# Minibinder edits against a Thermofilum dephospho-CoA kinase

A loop tyrosine, near a proline and a tryptophan, marks the binding site on the GTP-dependent dephospho-CoA kinase from Thermofilum. A short strand and largely hydrophobic helical surfaces flank it. The binder is a helical miniprotein of 70 residues. All structures and binding outcomes here are computed, not measured.

Target sequence: MHRALRLKSTREARSAMAYPWGYVVFEDPPESVRFAAELIGDSIVVTVGDVVSWNFAEYFRSDLMVIDRRSRRVATERHPSLSVRIYTCENPPSTLSSECWEALSRALSDVNRGLRAAVLVNGEEDLLAIPAIILCPKGGWVVYGNWKGFLCLIPCTPLFKRIASTLLESFFEKEGADERDIAP

Starting binder: KKKIVLAVGVFAGIDKLSEEDRKLVLENRKEFEKKMEEQGFDSSSFKLALSITKKNASDEEFKELLKLLK

Computed backbone of the complex, before any changes:
């Protein structure tokens, strides 16, 4: 078993995860992406989700894509660069697995060195926006869309990192024993 | 083209705005809340988001949030 954080099954926890915590753009792609590009410029941009990652790759840029493992073909075809690094991880529904946390950390380290990367998730990638915000270099952006037709832009400032940490502390609980849970 | 770019954090510090900025934010709040309701978010989700942002934002950080509105 691997260490994970599991989303509490309360109404408040579900509400907190559904709500867009950043700047909400009520516009369809590609216009929403072009607006985001004006704000993001050359800063690091992390896209979480298949559709947003595809749209950003086509109309702007994605330095790190966090996508469903079944979307691997799209990631490699849109980023044929020599610098694309691929990571995989398992993330069961309603969890933040230590495996995916580690994959994000490695991918963002590569991105901070000027490479592009993808994290291919078997399971649920949506919640990984939270660790992505926490791990993202200062000045970077985490971006996701949702099924309701808007784009959420999160600048990874100290404020939004504290909000992300508060979400973890308030709405997640440790799950199971992790055989790799050895003291530093 | 409709570009509504708002964060719930803007509403957490509304009392800290100049009269002009407060008026602009209040006028946009109705449209923001309407769009959020159309997306399925109720007032409890908005209040929760407001509370968490207010807990975490310093006055200086709140001012940073406002820069994207201008």
């Amino acid at each position: 078993m691997h260490r994970a954080l599991r989303l509490k099954s309360t109404r408040e926890a579900r509400s907190a995860m559904a709500y867009p915590w950043g700047y909400v753009v009520f516009e369809d792609p590609p216009e929403s992406v072009r607006f985001a590009a004006e704000l993001i410029g050359d800063s690091i941009v992390v896209t979480v989700g298949d559709v947003v990652s595809w749209n950003f790759a086509e109309y702007f840029r994605s330095d790190l894509m966090v996508i469903d493992r079944r979307s691997r073909r799209v990631a490699t075809e849109r980023h044929p660069s020599l610098s694309v690094r691929i990571y995989t991880c398992e993330n069961p529904p309603s969890t933040l697995s230590s495996e995916c946390w580690e994959a994000l950390s490695r991918a963002l380290s590569d991105v901070n060195r000027g490479l592009r990367a993808a994290v291919l998730v078997n399971g649920e990638e949506d919640l990984l926006a939270i660790p992505a915000i926490i791990l993202c270099p200062k000045g970077g952006w985490v971006v996701y869309g949702n099924w309701k037709g808007f784009l959420c832009l999160i600048p990874c400032t100290p404020l939004f990192k504290r909000i992300a940490s508060t979400l973890l502390e308030s709405f997640f609980e440790k799950e199971g024993a992790d055989e790799r849970d050895i003291a530093p | 083209k409709k570009k509504i770019v708002l964060a719930v954090g803007v509403f957490a510090g509304i009392d800290k705005l100049s009269e002009e900025d407060r008026k602009l934010v209040l006028e946009n709040r109705k449209e923001f809340e309407k769009k959020m309701e159309e997306q399925g978010f109720d007032s409890s989700s908005f209040k929760l988001a407001l509370s968490i942002t207010k807990k975490n934002a310093s006055d200086e950080e709140f001012k940073e949030l406002l820069k994207l509105l201008k």

Each step edits the working design, the best binder so far, and is compared with it. Edited positions always belong to the binder.

## 1. V8→N + L65→I

V8 rests on target Y19. L65 lies against target Y23, L159 and F160, and its backbone hydrogen-bonds to Y23. With both edits in place, the binder is predicted to underperform the working design. N8 adds a hydrogen bond to Y19, but I65 loses the Y23 bond and the F160 contact. Branching near the backbone may suit this hydrophobic patch poorly. The edits are dropped.

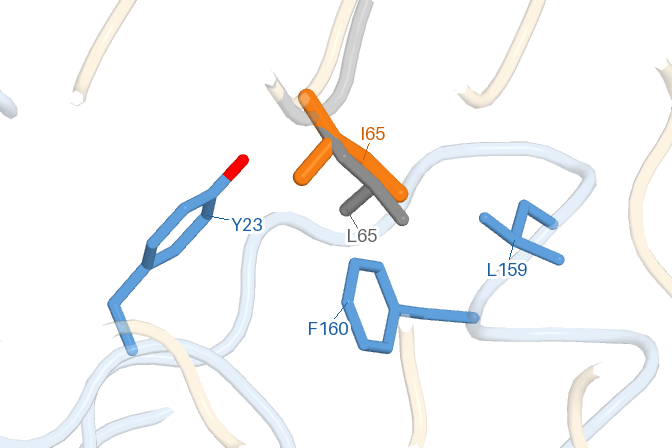
L65→I beside target Y23, L159 and F160, with the old side chain gray, the new one orange and target residues blue. Throughout, dashed lines are the polar contacts of just the one model drawn; only those that persist from model to model count as bonds in the text.

## 2. K2→N + S45→E

K2 has no lasting contact with the target, while S45 hydrogen-bonds to target S15 and touches Y19. Modelled binding by the variant trails that of the working design. N2 stays free, and E45 keeps both partners while pressing against S15. The contacts do not explain the decline, and neither edit is kept.

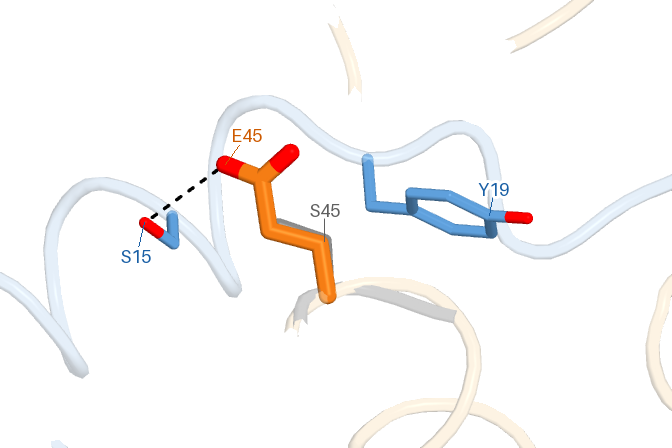
S45→E near target S15 and Y19.

## 3. L6→Y + N56→Y

L6 pairs its backbone with that of target V24. N56 touches target R162 and I163 and hydrogen-bonds to T166 and, through its backbone, to R162. The computed comparison goes against the pair, which is discarded. Y6 keeps the pairing and reaches target F26. Y56 retains the T166 bond but loses the R162 bond and I163, suggesting that a ring fits poorly against this helix.

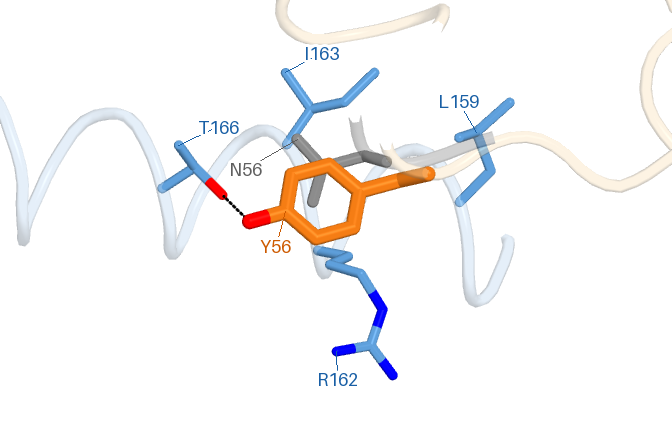
N56→Y among target L159, R162, I163 and T166.

## 4. V5→L + L6→Y + A7→N + F46→L

V5 touches target F35, L6 pairs with V24, A7 rests on Y23, and F46 only grazes Y19. These edits are expected to raise affinity, and all four enter the working design. L5 spans target Y23 and F35, Y6 adds F26, N7 stays on Y23, and L46 settles on Y19. Binder I4 also gains a backbone bond with target F26. Fuller coverage of the strand plausibly helps, though no edit is isolated. The return of Y6 points to Y56 as the likelier problem in step 3.

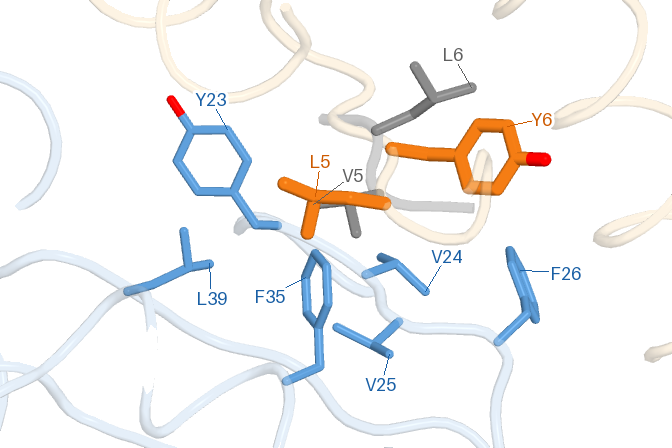
V5→L + L6→Y along target Y23, V24, V25, F26, F35 and L39.

## 5. Y6→D + F41→L + L46→A + L48→M

Y6 engages target V24 and F26, F41 covers A18, Y19, P20 and F150, L46 touches Y19, and L48 meets E12, A16 and F171. For this variant, predicted binding strength shrinks sharply. A46 and M48 retain their partners, but D6 and L41 only skim the surface, and the backbone bonds to target V24 and F26 disappear. Removing both rings from hydrophobic surfaces is the likely cost. The set is rejected.

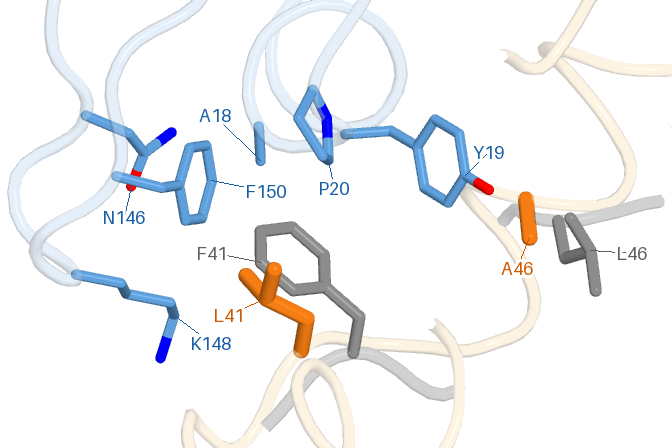
F41→L + L46→A near target A18, Y19, P20 and F150.

## 6. I4→L + F41→Y + L48→M + I52→S

I4 touches target V25 and F35 and bonds to the F26 backbone. F41 covers the Y19 loop, L48 meets target E12, A16 and F171, and I52 lies on W21, T166 and F171. The edited binder is predicted to fall behind and is set aside. Y41 gains a hydrogen bond to target N146, but L4, M48 and S52 largely disengage, and binder Y6 loses its pairing. Serine is probably too small and polar to cover W21 and F171.

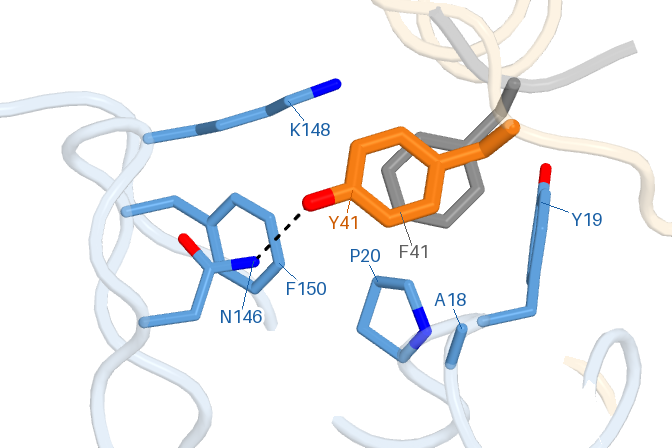
F41→Y beside target A18, Y19, N146, K148 and F150.

## 7. E64→M + L65→H

E64 brushes target Y23, and L65 occupies the patch formed by Y23, L159 and F160. Computed binding is weaker than that of the working design, which stands. M64 reaches target T157. H65 keeps the patch, but its side chain replaces the backbone in bonding to Y23. The binder also loses its pairing with target V24 and F26, so a disturbance around Y23 may spread along the strand.

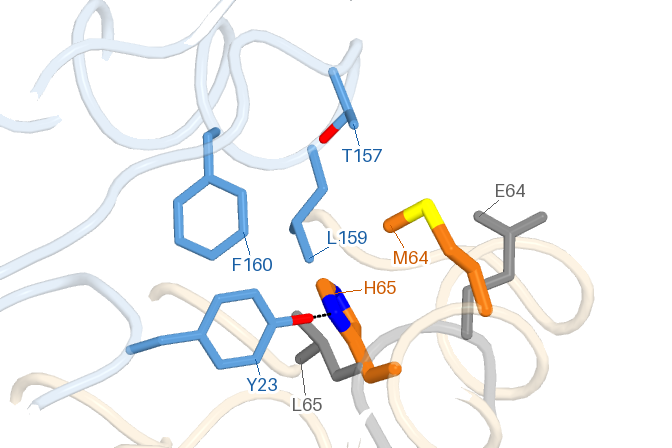
E64→M + L65→H near target Y23, T157, L159 and F160.

## 8. E61→D + L65→K

E61 touches target L159 and forms a salt bridge with R162, while L65 covers Y23, L159 and F160. The model ranks this pair below the working design, and it is dropped. D61 preserves both interactions, whereas K65 retains only contact with Y23, and the strand pairing shifts. A charge on this hydrophobic patch is the likelier liability.

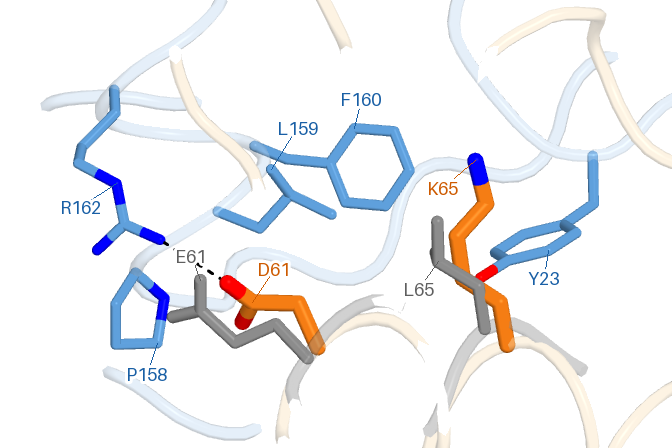
E61→D + L65→K around target Y23, L159, F160 and R162.

## 9. I4→Y + Y6→S

I4 and Y6 pair with the target backbone at F26 and V24, and their side chains cover V25, F35 and F26. The edits are expected to lower affinity and are not retained. Y4 now touches F26 and S6 bonds to the backbone of target G22, but both pairings vanish. Binder L5 also leaves target F35, suggesting that the segment slips out of alignment.

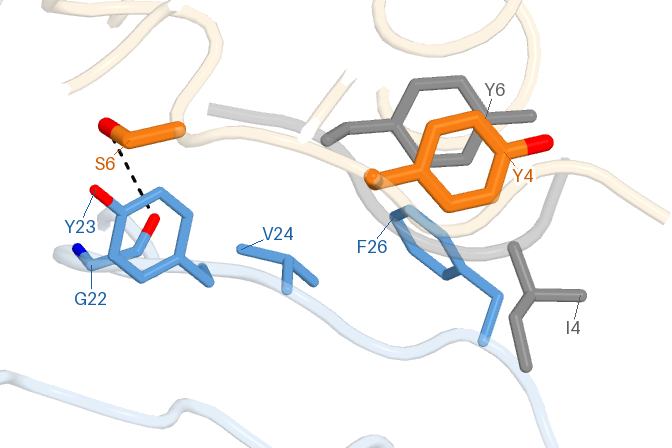
I4→Y + Y6→S beside target G22, Y23, V24 and F26, with the old binder overlaid on the new pose.

## 10. L26→K + F32→Y

L26 makes no consistent target contact, while F32 sits against target Y19, V24 and F26. Predicted binding strength grows, and both edits carry forward. K26 remains unengaged. Y32 keeps V24 and F26 and hydrogen-bonds to Y19, while binder N7 gains a bond to the target G22 backbone. The added hydroxyl is the plausible source, supplying a polar link without sacrificing the ring, although K26 could contribute indirectly.

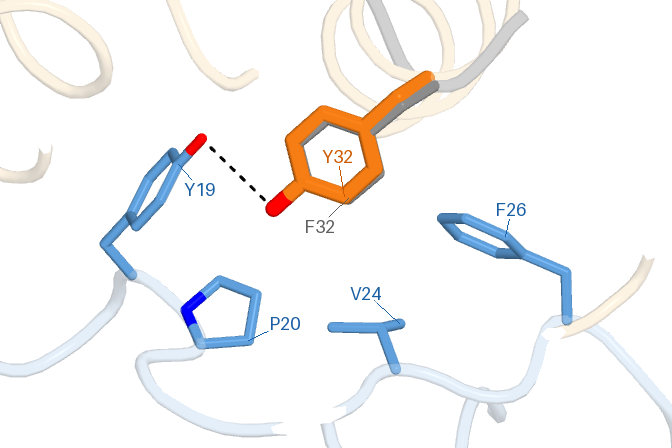
F32→Y among target Y19, P20, V24 and F26.

## 11. E38→N + L48→Q

E38 stays clear of the target, and L48 touches target E12, A16 and F171. With these edits, the binder roughly matches the working design in predicted binding. N38 remains free. Q48 keeps F171 and bonds to the E12 backbone, perhaps offsetting the lost A16 contact and the lost bond between binder N7 and target G22. The working design stays unchanged.

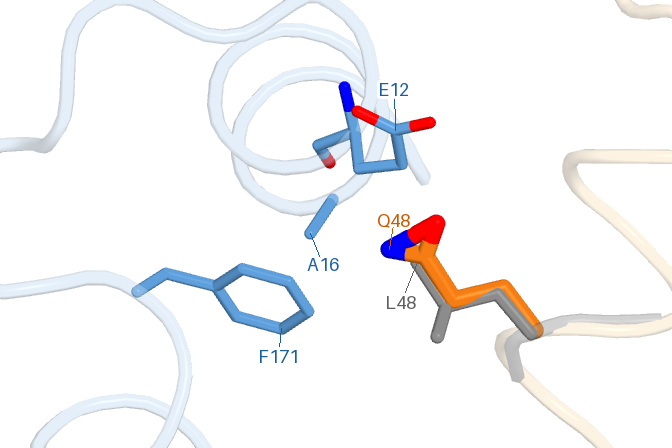
L48→Q near target E12, A16 and F171.

## 12. L5→I + Y6→L + K35→L + F41→K

L5 touches target Y23 and F35, Y6 engages V24 and F26, K35 leans on F26, and F41 covers the Y19 loop. Modelled binding falls far below that of the working design, and the set is rejected. The model cannot place this binder reliably, so no new contacts can be assigned. Replacing the F41 ring with a charge is one plausible cause, since the starting binder already accommodates L6.

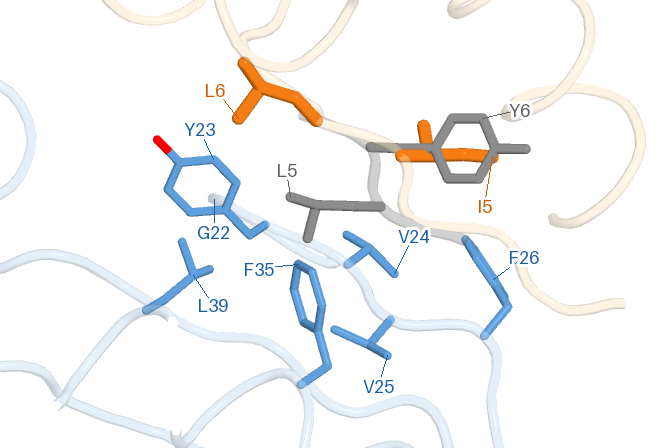
L5→I + Y6→L with target Y23, V24, F26 and F35.

## 13. I52→V + E61→K

I52 lies on target W21, T166 and F171, and E61 engages L159 and R162. The computed result is a large setback, and neither edit survives. The shorter V52 no longer reaches F171. K61 loses L159 and the salt bridge, touching target P158 instead. Repulsion from R162 and thinner hydrophobic cover may both contribute.

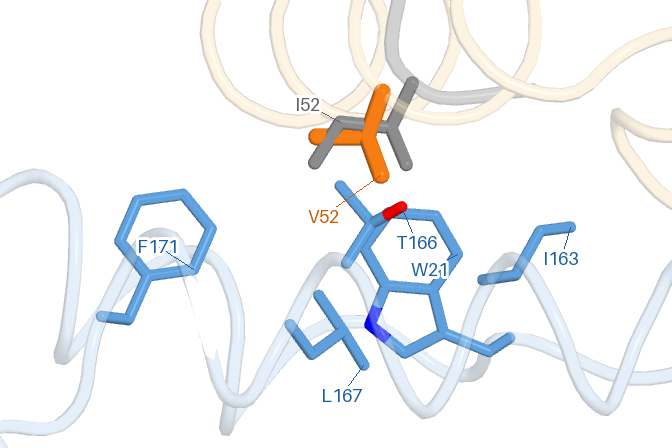
I52→V facing target W21, T166 and F171.

## 14. L5→V + N56→L

L5 contacts target Y23 and F35, while N56 sits against R162 and I163 and bonds to R162 and T166. The pair is expected to weaken binding and is discarded. V5 keeps both partners. L56 retains the backbone bond to R162 but cannot hydrogen-bond to T166, and binder I52 also leaves T166. Together with step 3, this suggests that position 56 needs a side chain both compact and polar.

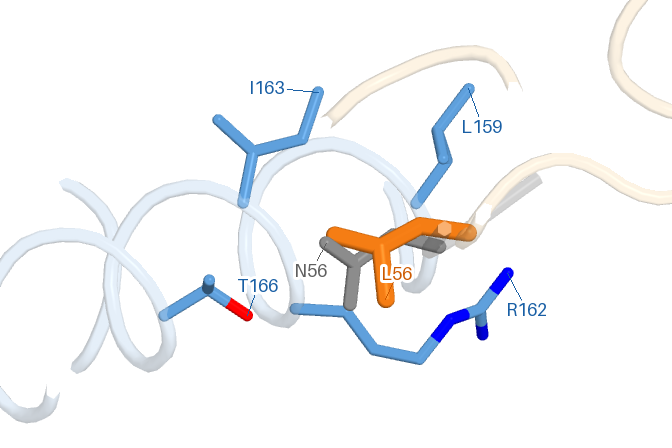
N56→L beside target R162, I163 and T166.

## 15. I4→G + A57→G

I4 touches target V25 and F35 and pairs with F26, and A57 rests on L159. Predicted binding strengthens, and both edits join the working design. The glycines make only glancing contact, but binder T53 now meets target I163 and binder F62 meets L159. Extra loop flexibility may let the helices settle closer, although neither glycine is tested alone. The contacts of I4 appear dispensable.

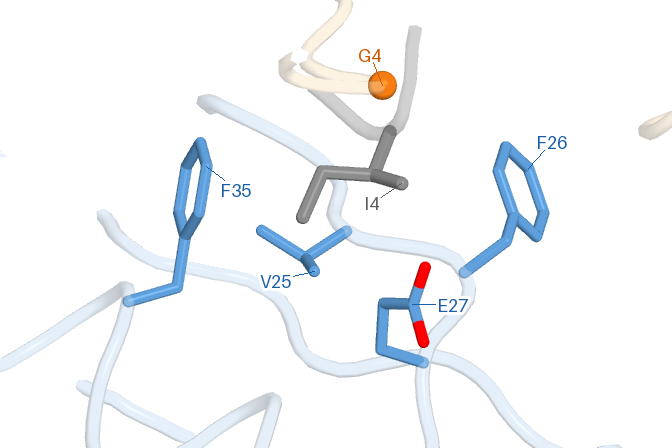
I4→G near target V25, F26, E27 and F35.

## 16. Y6→V + N7→W

Y6 pairs with target V24 and covers F26, while N7 rests on Y23. With these edits, the binder is predicted to underperform the working design by a wide margin. V6 moves to Y23 without the pairing, and W7 only brushes target G22. Binder Y32 loses target F26, and binder L65 loses its Y23 bond. The bulky tryptophan may displace a segment no longer secured by the Y6 ring. Both edits are dropped.

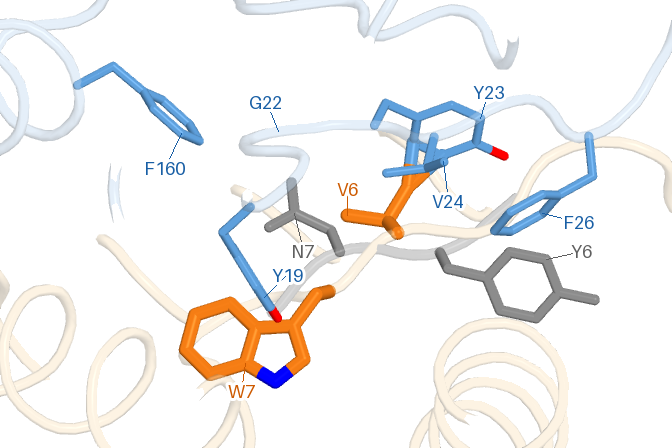
Y6→V + N7→W along target G22, Y23, V24 and F26.

## 17. K3→I + E61→R

K3 grazes target F35, and E61 touches L159 and bridges to R162. Computed binding trails far behind that of the working design, which is retained. I3 gains target V25 and F35, but R61 disengages, and binder L65 and L68 lose L159 and Y23, respectively. As in step 13, a positive charge facing R162 is the likely cause.

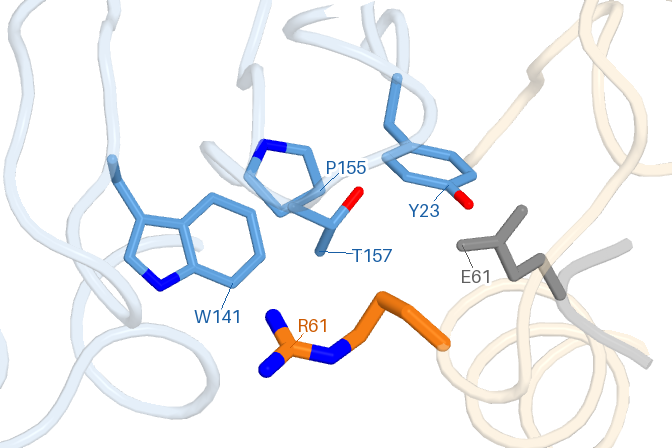
E61→R with target Y23, W141, P155 and T157, the old binder overlaid on the new pose.

## The final design

The best design overall comes from step 15 and carries I4→G + V5→L + L6→Y + A7→N + L26→K + F32→Y + F46→L + A57→G. It is predicted to bind far better than the starting binder, with a confidently modelled interface.

Final binder: KKKGLYNVGVFAGIDKLSEEDRKLVKENRKEYEKKMEEQGFDSSSLKLALSITKKNGSDEEFKELLKLLK

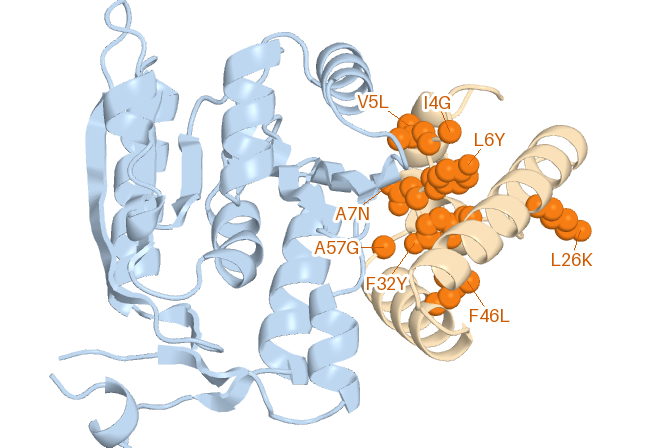
The final complex, with the target pale blue, the binder pale orange and side chains that differ from the start as orange spheres.

## What the target wants

Along the target strand, the predictions favor leucine at binder position 5, reaching Y23, F35 and L39, and tyrosine at 6, covering F26 while its backbone pairs with V24. Around target Y19, they favor a hydrogen-bonding tyrosine at 32 and phenylalanine at 41, supported by binder M36 and S45.

Against the target helices, they favor isoleucine at 52 for W21 and F171, asparagine at 56 for T166, an acid at 61 for R162, and leucine at 65 for Y23, L159 and F160. Glycines at 4 and 57 are favored as a pair, and position 48 appears to tolerate glutamine.

The predictions disfavor a positive charge at 61, nonaromatic residues at 41, smaller side chains at 52, replacements for L65, and edits that break the pairing with target V24. Because every step combines edits, each preference remains an inference.